A phenylalanine on one of the target's helices sat at the center of this site, offering a hydrophobic ring for a binder to close around. The target was N-alpha-acetyl-L-2,4-diaminobutyric acid deacetylase from Pseudomonadota, and the binder was an 87-residue helical minibinder. All structures and effects described here came from computational prediction, not measurement.

Target sequence: MTNRNKHDLFEIGGQTVAPGETSDIAIPISDLPAGMQANMEIRILHGKRAGPTIFVSAAIHGDEIIGTEVIRRVMKKLNPARMAGTVIFVPVVNMFGFINHSRYLPDRRDLNRSFPGTEKGSLASQLANVFSTEIIDRCSLGIDIHSAAQHRYNLPQIRIASGNRDLKELALEFGPPVVIEADLRPGSLRAIARDAGVDMLLMEAGEALRFDEFSVLTGVNGILRVLKKLEMIDTKRLGKRGAPPAQATRTVWLRSTRGGICRMISPSGSKVHKGDMVACISDIFGDGEEEILSPVDGIVIGHSNLPVVNQGDALLHIAEVRIFDTVEERLGQIEDAITSNQLLDEDEVI

Starting binder: MTLEEIKEKSEKYPHLKGFYEVMKMLLMWLYYQGSDDYNDETLRKASTSFFVNSYGLKENPEESPEYKEVIESGLFEDFFKLEKKIL

Structure prediction before any mutation:
């Protein structure tokens, strides 16, 4: 067999995609009542030159729609005639949840507990099986985009499995506010991808059912930086300007100590020190205030937007920042840049 | 307007606790990443959405005391001018 071709035909879902081409493909999942067909809708960008095959997916939970917008914007920036490798875009994995504004599938199962799935099981299991056999098995890397649940907001962040140096370098290249090493949940996409030897970047950003421009920009830039790092695209427009993301190996959830009305003091994006009051809860008459204190120095990476809370409700998620002084140094560099620009205004401003 | 001047201005408004810290972190992340997508529309949307989400402002954020104060103070415009200067 001769290897004179740069990039072979790409085969998926019983169809082929030529080098340099884009193709929209519907992969059958299950038969629905009245003879309708449920499909996974994907877009393939098959590069002109050989390289890795990766996927970018969103809306495994149907209400976590940030990633769908990220994917839409990224696809507009790419031209497979100028790419190496292949990108499989899955803008909506859980189409049923997506149209119903729901985290869950119609059978009330959580898709991210249903991997690797089975061909003949529940709808969730069948969908997970199609993703596993058609998408995972073709890829070396996945980028999966989630948001916080409804009524919570996540600061944009990348979560990765621990102990993988090359994956960590990709997470840092993505450039989110925070990179977190976290354990894998059984039955999750990340768990089955790892078992198949597929590295995963999990983006968490924003809130379910909402778009958030900062979160979208973080995702778009992050994906393009990863593609550039993998030598799948070449662009000068995504240069680094500063310090790497904050890195955490530990996070802590703070929970309400009572029922009542919560006043959030340190929302997502806040820098906190151990002992800072980050929220407080009072009763329905405004009496009996209880303080919630941060147990660590860190960055608030998630918070609840629900003011009425029960005892035990999750309020805040704090990443313990391992190199906290790097964040302070980076903020100081921004101040220095502002000062330098002001000094140049009269003489050297273009 | 400097970051320090924005800090001092925001501290005069009772519903804008944490504004400086949250928006300074946004500026850092935008500056660090750099992008051709940073134009007037996207920067304003990013700042507004980050503020709204960080403060948990729901269905009609414009009716909240936080949003009214950030508009009345001119702090969104002050911050936007700073973004344009360094981004």

That phenylalanine, target F214, was surrounded by binder L26, W29 and L30 from helix 2 and A46 and F50 from helix 3. Each variant was built on the current lead, initially this starting design.

## Variant 1: Y31V+Q33H+F50V+G56Y

Relative to the current lead, Y31V+Q33H+F50V+G56Y was predicted to strongly disfavor complex formation. In helix 2, binder Y31 had rested on target I334, and Q33 had hydrogen-bonded to target G175 and R225. Binder F50 had covered target F214, while loop residue G56 grazed the surface. No reliable pose emerged. Shrinking the aromatics plausibly cost packing, but the individual effects could not be separated here.

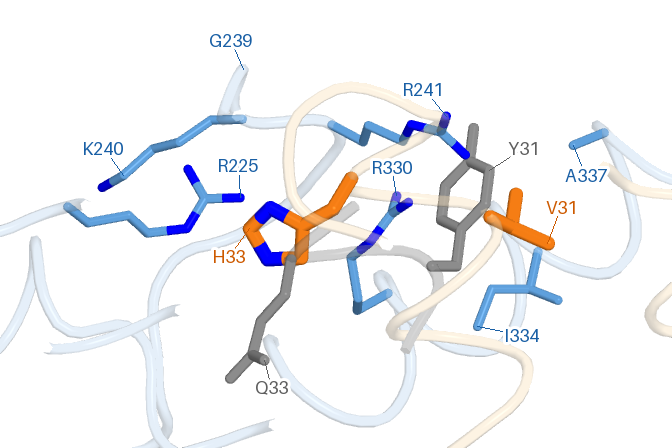
Q33H and Y31V laid onto the earlier pose near target R225, R241 and I334, with old side chains gray, new ones orange and target residues blue. Each close-up shows one of several predicted models, with close polar atoms joined by dashes; the discussion ignores those that don't recur across predictions.

## Variant 2: F19N+M25Q+L26F+Y31K

F19N+M25Q+L26F+Y31K, all in helix 2, gave a binder expected to be far looser than the current lead. Binder F19 had no steady partner, but M25 had touched target G269 and L331, L26 target F214, and Y31 target I334. The variant could not be placed confidently, and no single mutation could be blamed.

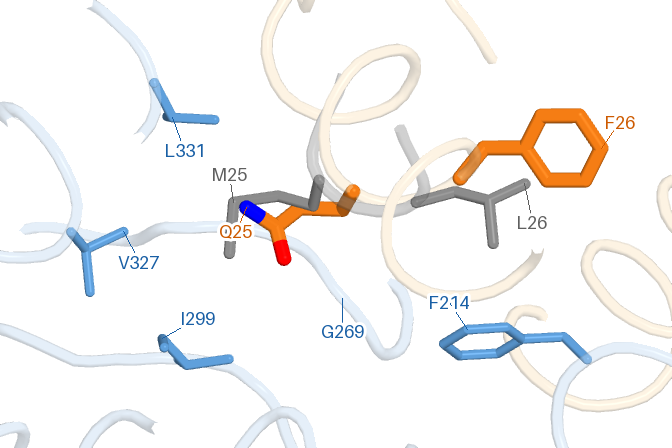
M25Q and L26F overlaid on the earlier pose, with target F214, G269 and L331.

## Variant 3: L27I

When L27I was modeled, the complex was greatly destabilized. Binder L27, in helix 2, had leaned against target I334, and the variant had no dependable pose. Isoleucine is similarly hydrophobic but branches closer to the backbone, so the problem may have been shape.

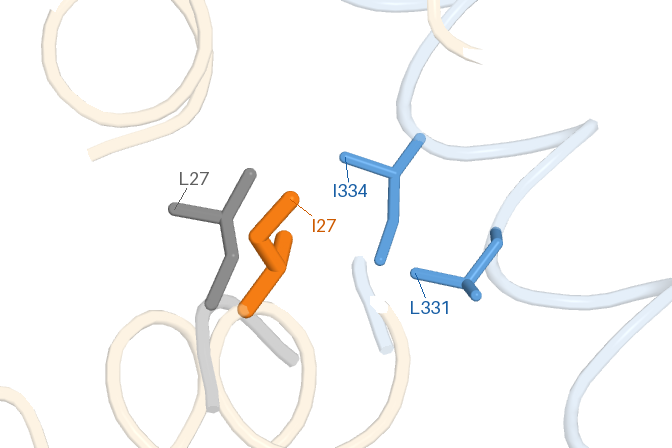
L27I beside target L331 and I334.

## Variant 4: S54I

With S54I, predicted affinity fell sharply. Binder S54, in helix 3, had sat against target P267. The new contacts were uncertain, but a bulky side chain without a hydroxyl may have fitted poorly so close to the target's loop.

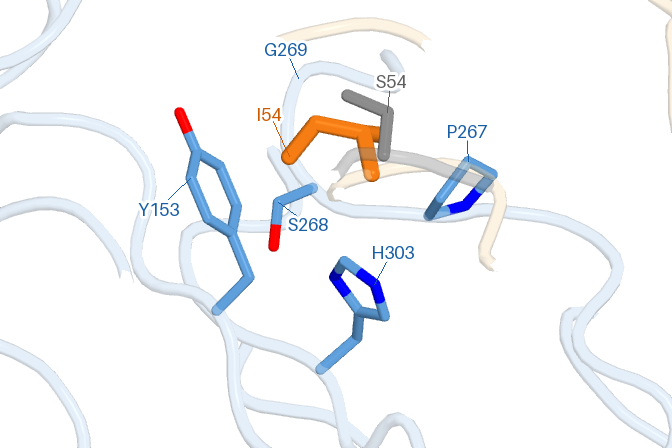
S54I superimposed on the earlier pose near target P267, S268 and H303.

## Variant 5: G56Y

G56Y alone appeared, in the prediction, to strongly disfavor complex formation. Binder G56 had only brushed target H303 and N305, and the tyrosine version found no convincing placement. The loop may have needed glycine's small size or backbone freedom. This mutation could have sufficed to sink variant 1, though that did not clear the others.

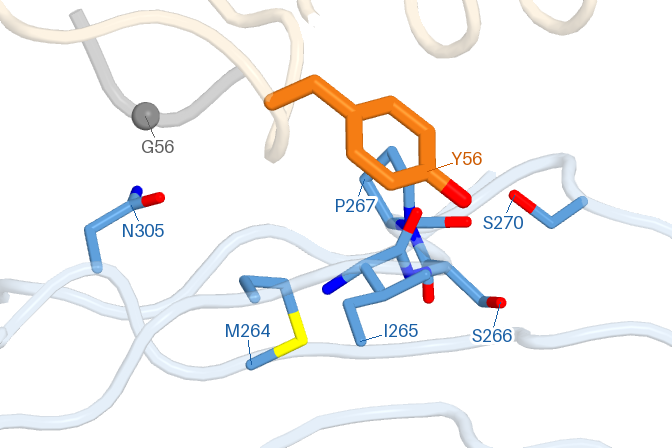
G56Y laid onto the earlier pose near target M264, P267 and N305.

## Variant 6: L3Y

L3Y was predicted to bind far more loosely than the current lead. Binder L3, in helix 1, had met target I338 in a simple aliphatic contact. A larger ring with a polar tip perhaps did not fit, although there was no trustworthy pose to check.

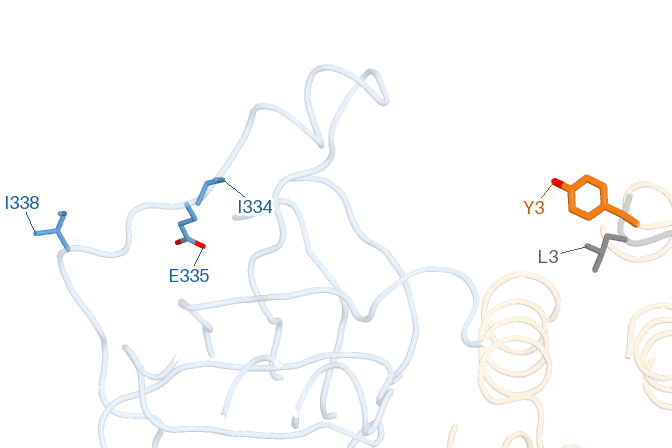
L3Y with target I334, E335 and I338.

## Variant 7: L87Q

Modeling L87Q destabilized the complex. The binder's last residue kept its backbone hydrogen bond to target R241, but contacts changed elsewhere. Binder L30 and A46 came off target F214, and binder K24 approached the like-charged target K271. Those changes may have outweighed new packing of binder M25 and M28 against target I299 and V327, respectively.

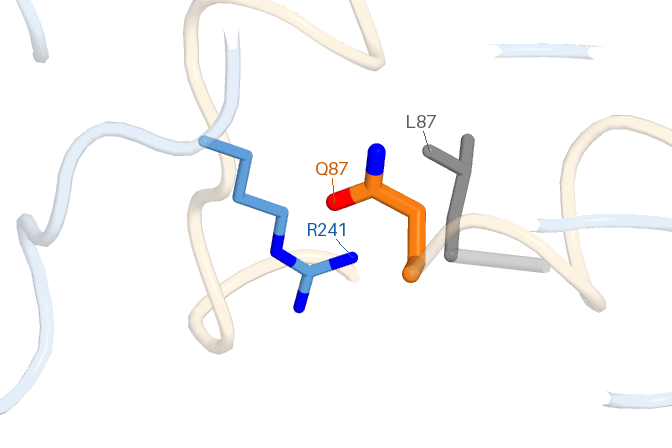
L87Q next to target R241.

## Variant 8: L30E

With L30E, computed affinity dropped steeply. Binder L30 had been part of the hydrophobic rim around target F214, and the variant's placement was unresolved. Glutamate probably paid a penalty for shedding water beside that nonpolar ring.

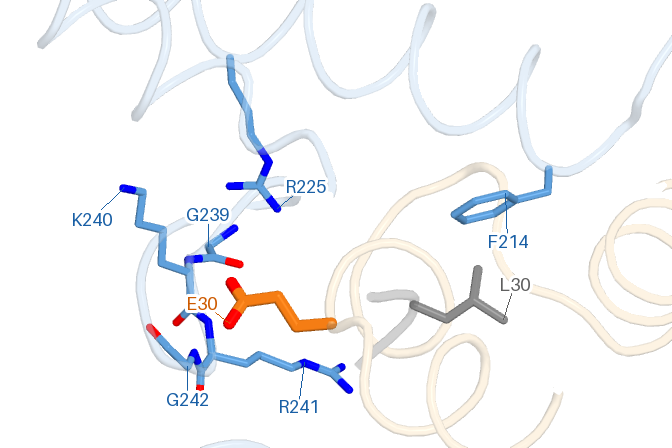
L30E overlaid on the earlier pose near target F214, R225 and R241.

## Variant 9: N53K

Compared with the current lead, N53K was predicted to work heavily against complex formation. Binder N53, in helix 3, had lain against target Y153 and hydrogen-bonded to target D212, with its backbone bonding to target H303. No reliable pose remained. Despite the nearby acid, lysine may have been too long to replace a compact amide.

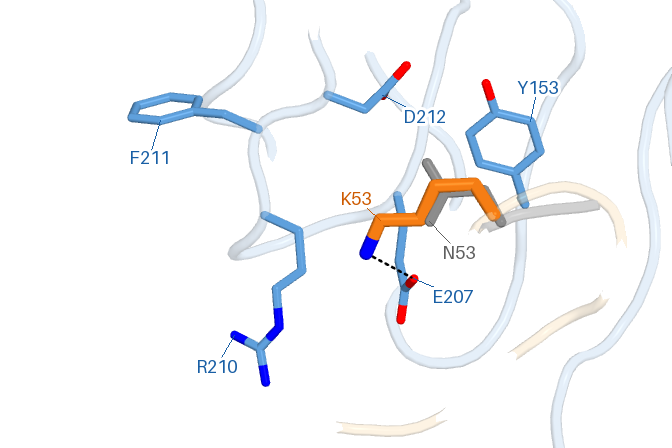
N53K among target Y153, E207 and D212.

## Variant 10: D36A

D36A left the binder looser in the prediction. Binder D36, in the loop after helix 2, had formed a salt bridge with target R237. Alanine could not supply that charge and may also have altered the loop, but the pose was too uncertain to tell which mattered.

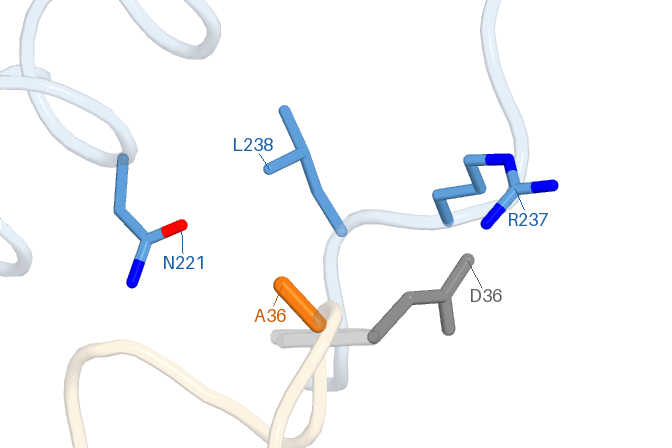
D36A with target N221, R237 and L238.

## Variant 11: H15N

When H15N was modeled, the complex was stabilized, and this variant became the current lead. Neither residue at this binder loop position touched the target steadily, so the effect was presumably indirect. Binder W29 gained a hydrogen bond to the backbone of target G269 and contact with target I299, while binder Y31 paired backbones with target G242. Meanwhile, binder A46 and F50 left target F214 and the D36 salt bridge disappeared, suggesting that the bridge itself was dispensable.

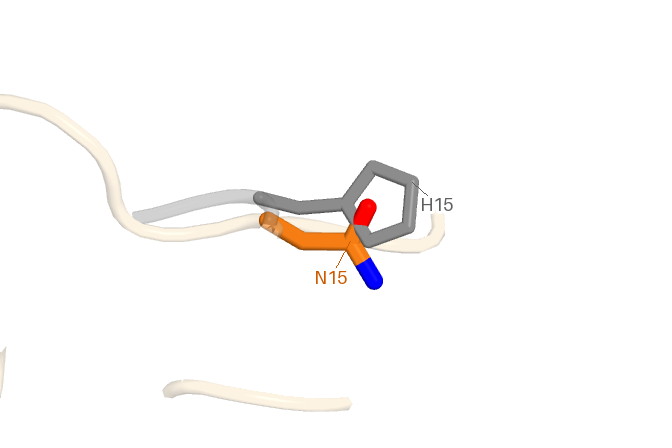
H15N with the old binder laid onto the new pose and no target residue close enough to draw.

## Variant 12: Y31D

With Y31D, predicted affinity fell far below that of the H15N lead. Binder Y31 had contacted target G242 and I334, whereas aspartate formed a salt bridge with target R330. The backbone bonds from binder Y31 and Y32 to target G242 were lost. A charge pair apparently could not replace that packing and backbone alignment.

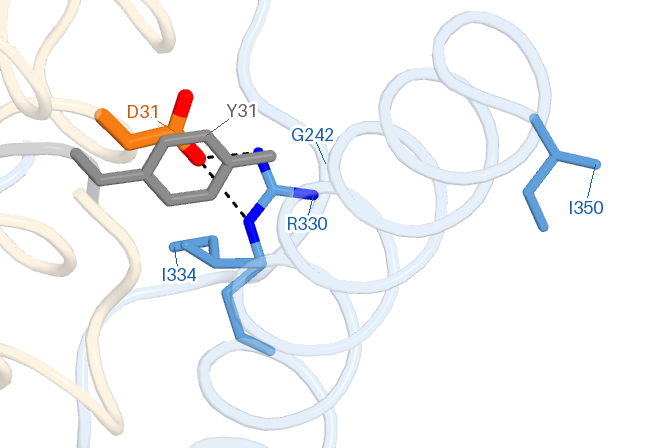
Y31D near target G242, R330 and I334.

## Variant 13: Y31F

Relative to the current lead, Y31F strongly disfavored the modeled complex. Phenylalanine still reached target I334 but lost both the packing and the backbone bond with target G242, while binder D36 gained a backbone bond to target R237. Only the hydroxyl had been removed, so it may have helped position the residue, though no contact directly explained how.

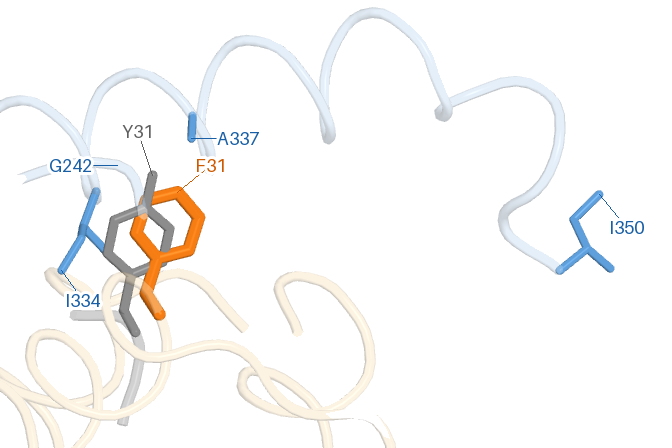
Y31F near target G242, I334 and A337.

## Variant 14: M28E+L30I+N39D+E83M

M28E+L30I+N39D+E83M was expected to bind more tightly than the current lead, and all four mutations were carried forward. In helix 2, binder M28 had touched target V327 and L331. E28 instead lay against target R330 and I334, forming a salt bridge with the arginine. Binder I30 lacked leucine's contact with target F214, and positions 39 (loop) and 83 (helix 5) had no steady partners before or after.

The pose shifted, bringing binder K17 onto target I265 and binder V22 onto target P267. Either the salt bridge or the repositioning could have helped, but no mutation was tested alone.

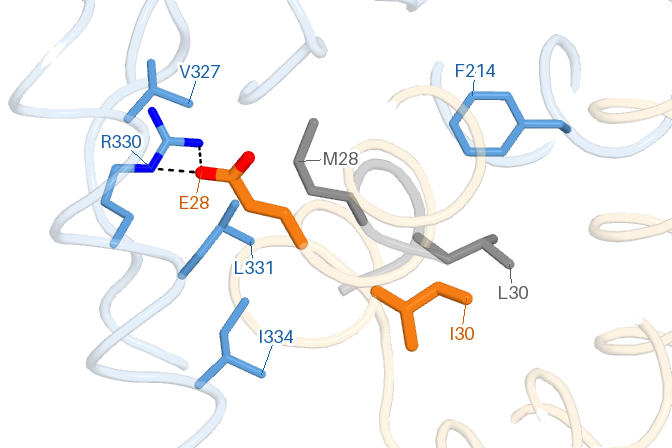
M28E and L30I with target F214, R330 and I334.

## Variant 15: M25Q

Modeling M25Q stabilized the complex, and the mutation was kept. Binder M25 had nestled against target L155, P177, G269 and I299, whereas glutamine only skimmed target G269 and K271. The pose moved again: binder W29 left target G175, L217 and T218 for L155 and G269, and binder I30 reached target F214.

Glutamine may have freed room for the tryptophan. The same mutation had appeared in variant 2, so either its companions or the different background probably accounted for that loss.

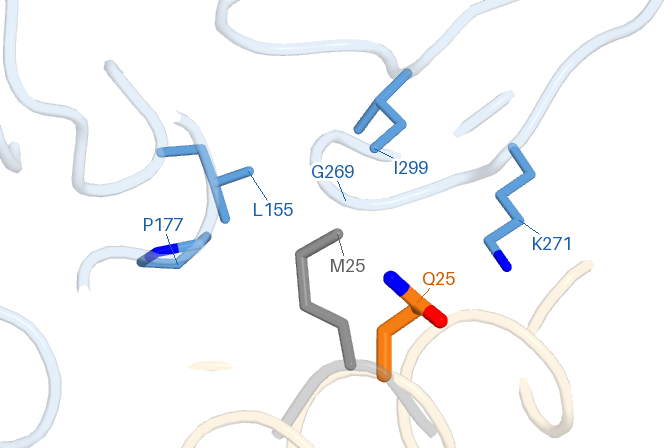
M25Q near target L155, P177, G269 and K271.

## What the predictions favored

The best design was H15N+M25Q+M28E+L30I+N39D+E83M, with a confidently modeled interface and far better predicted binding than the start.

Final binder: MTLEEIKEKSEKYPNLKGFYEVMKQLLEWIYYQGSDDYDDETLRKASTSFFVNSYGLKENPEESPEYKEVIESGLFEDFFKLMKKIL

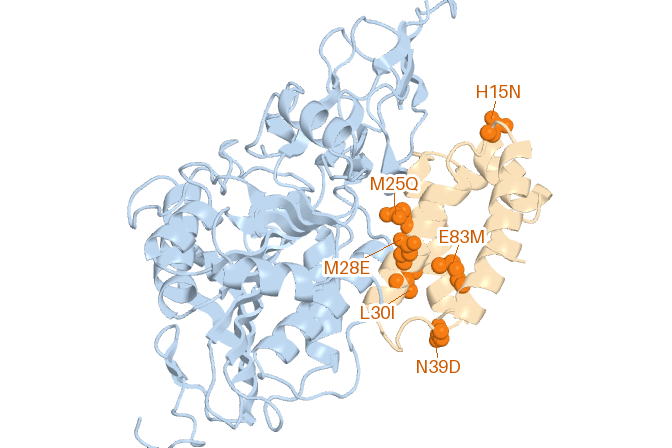
The final complex, with the target pale blue, the binder pale orange and side chains that differ from the start as orange spheres.

The predictions favored a hydrophobic collar around target F214, made of binder L26, W29, I30, A46 and F50, with W29 also reaching target L155 and P177. Beside it, binder Y31 and Y32 lay along the target loop around R241. Polar contacts completed the interface: binder Q33 and S35 hydrogen-bonded to target N221, and binder D36, D37 and K58 paired with target R237, K77 and E207, respectively.

They also favored compact residues at binder N53, S54 and G56, leucine at 3, 27 and 87, asparagine at 15 and, in the late background, glutamine at 25. The changes to avoid were a negative charge at 30, added bulk around the end of helix 3, alanine at 36 and replacement of Y31. Even the conservative-looking L27I and Y31F carried large predicted costs.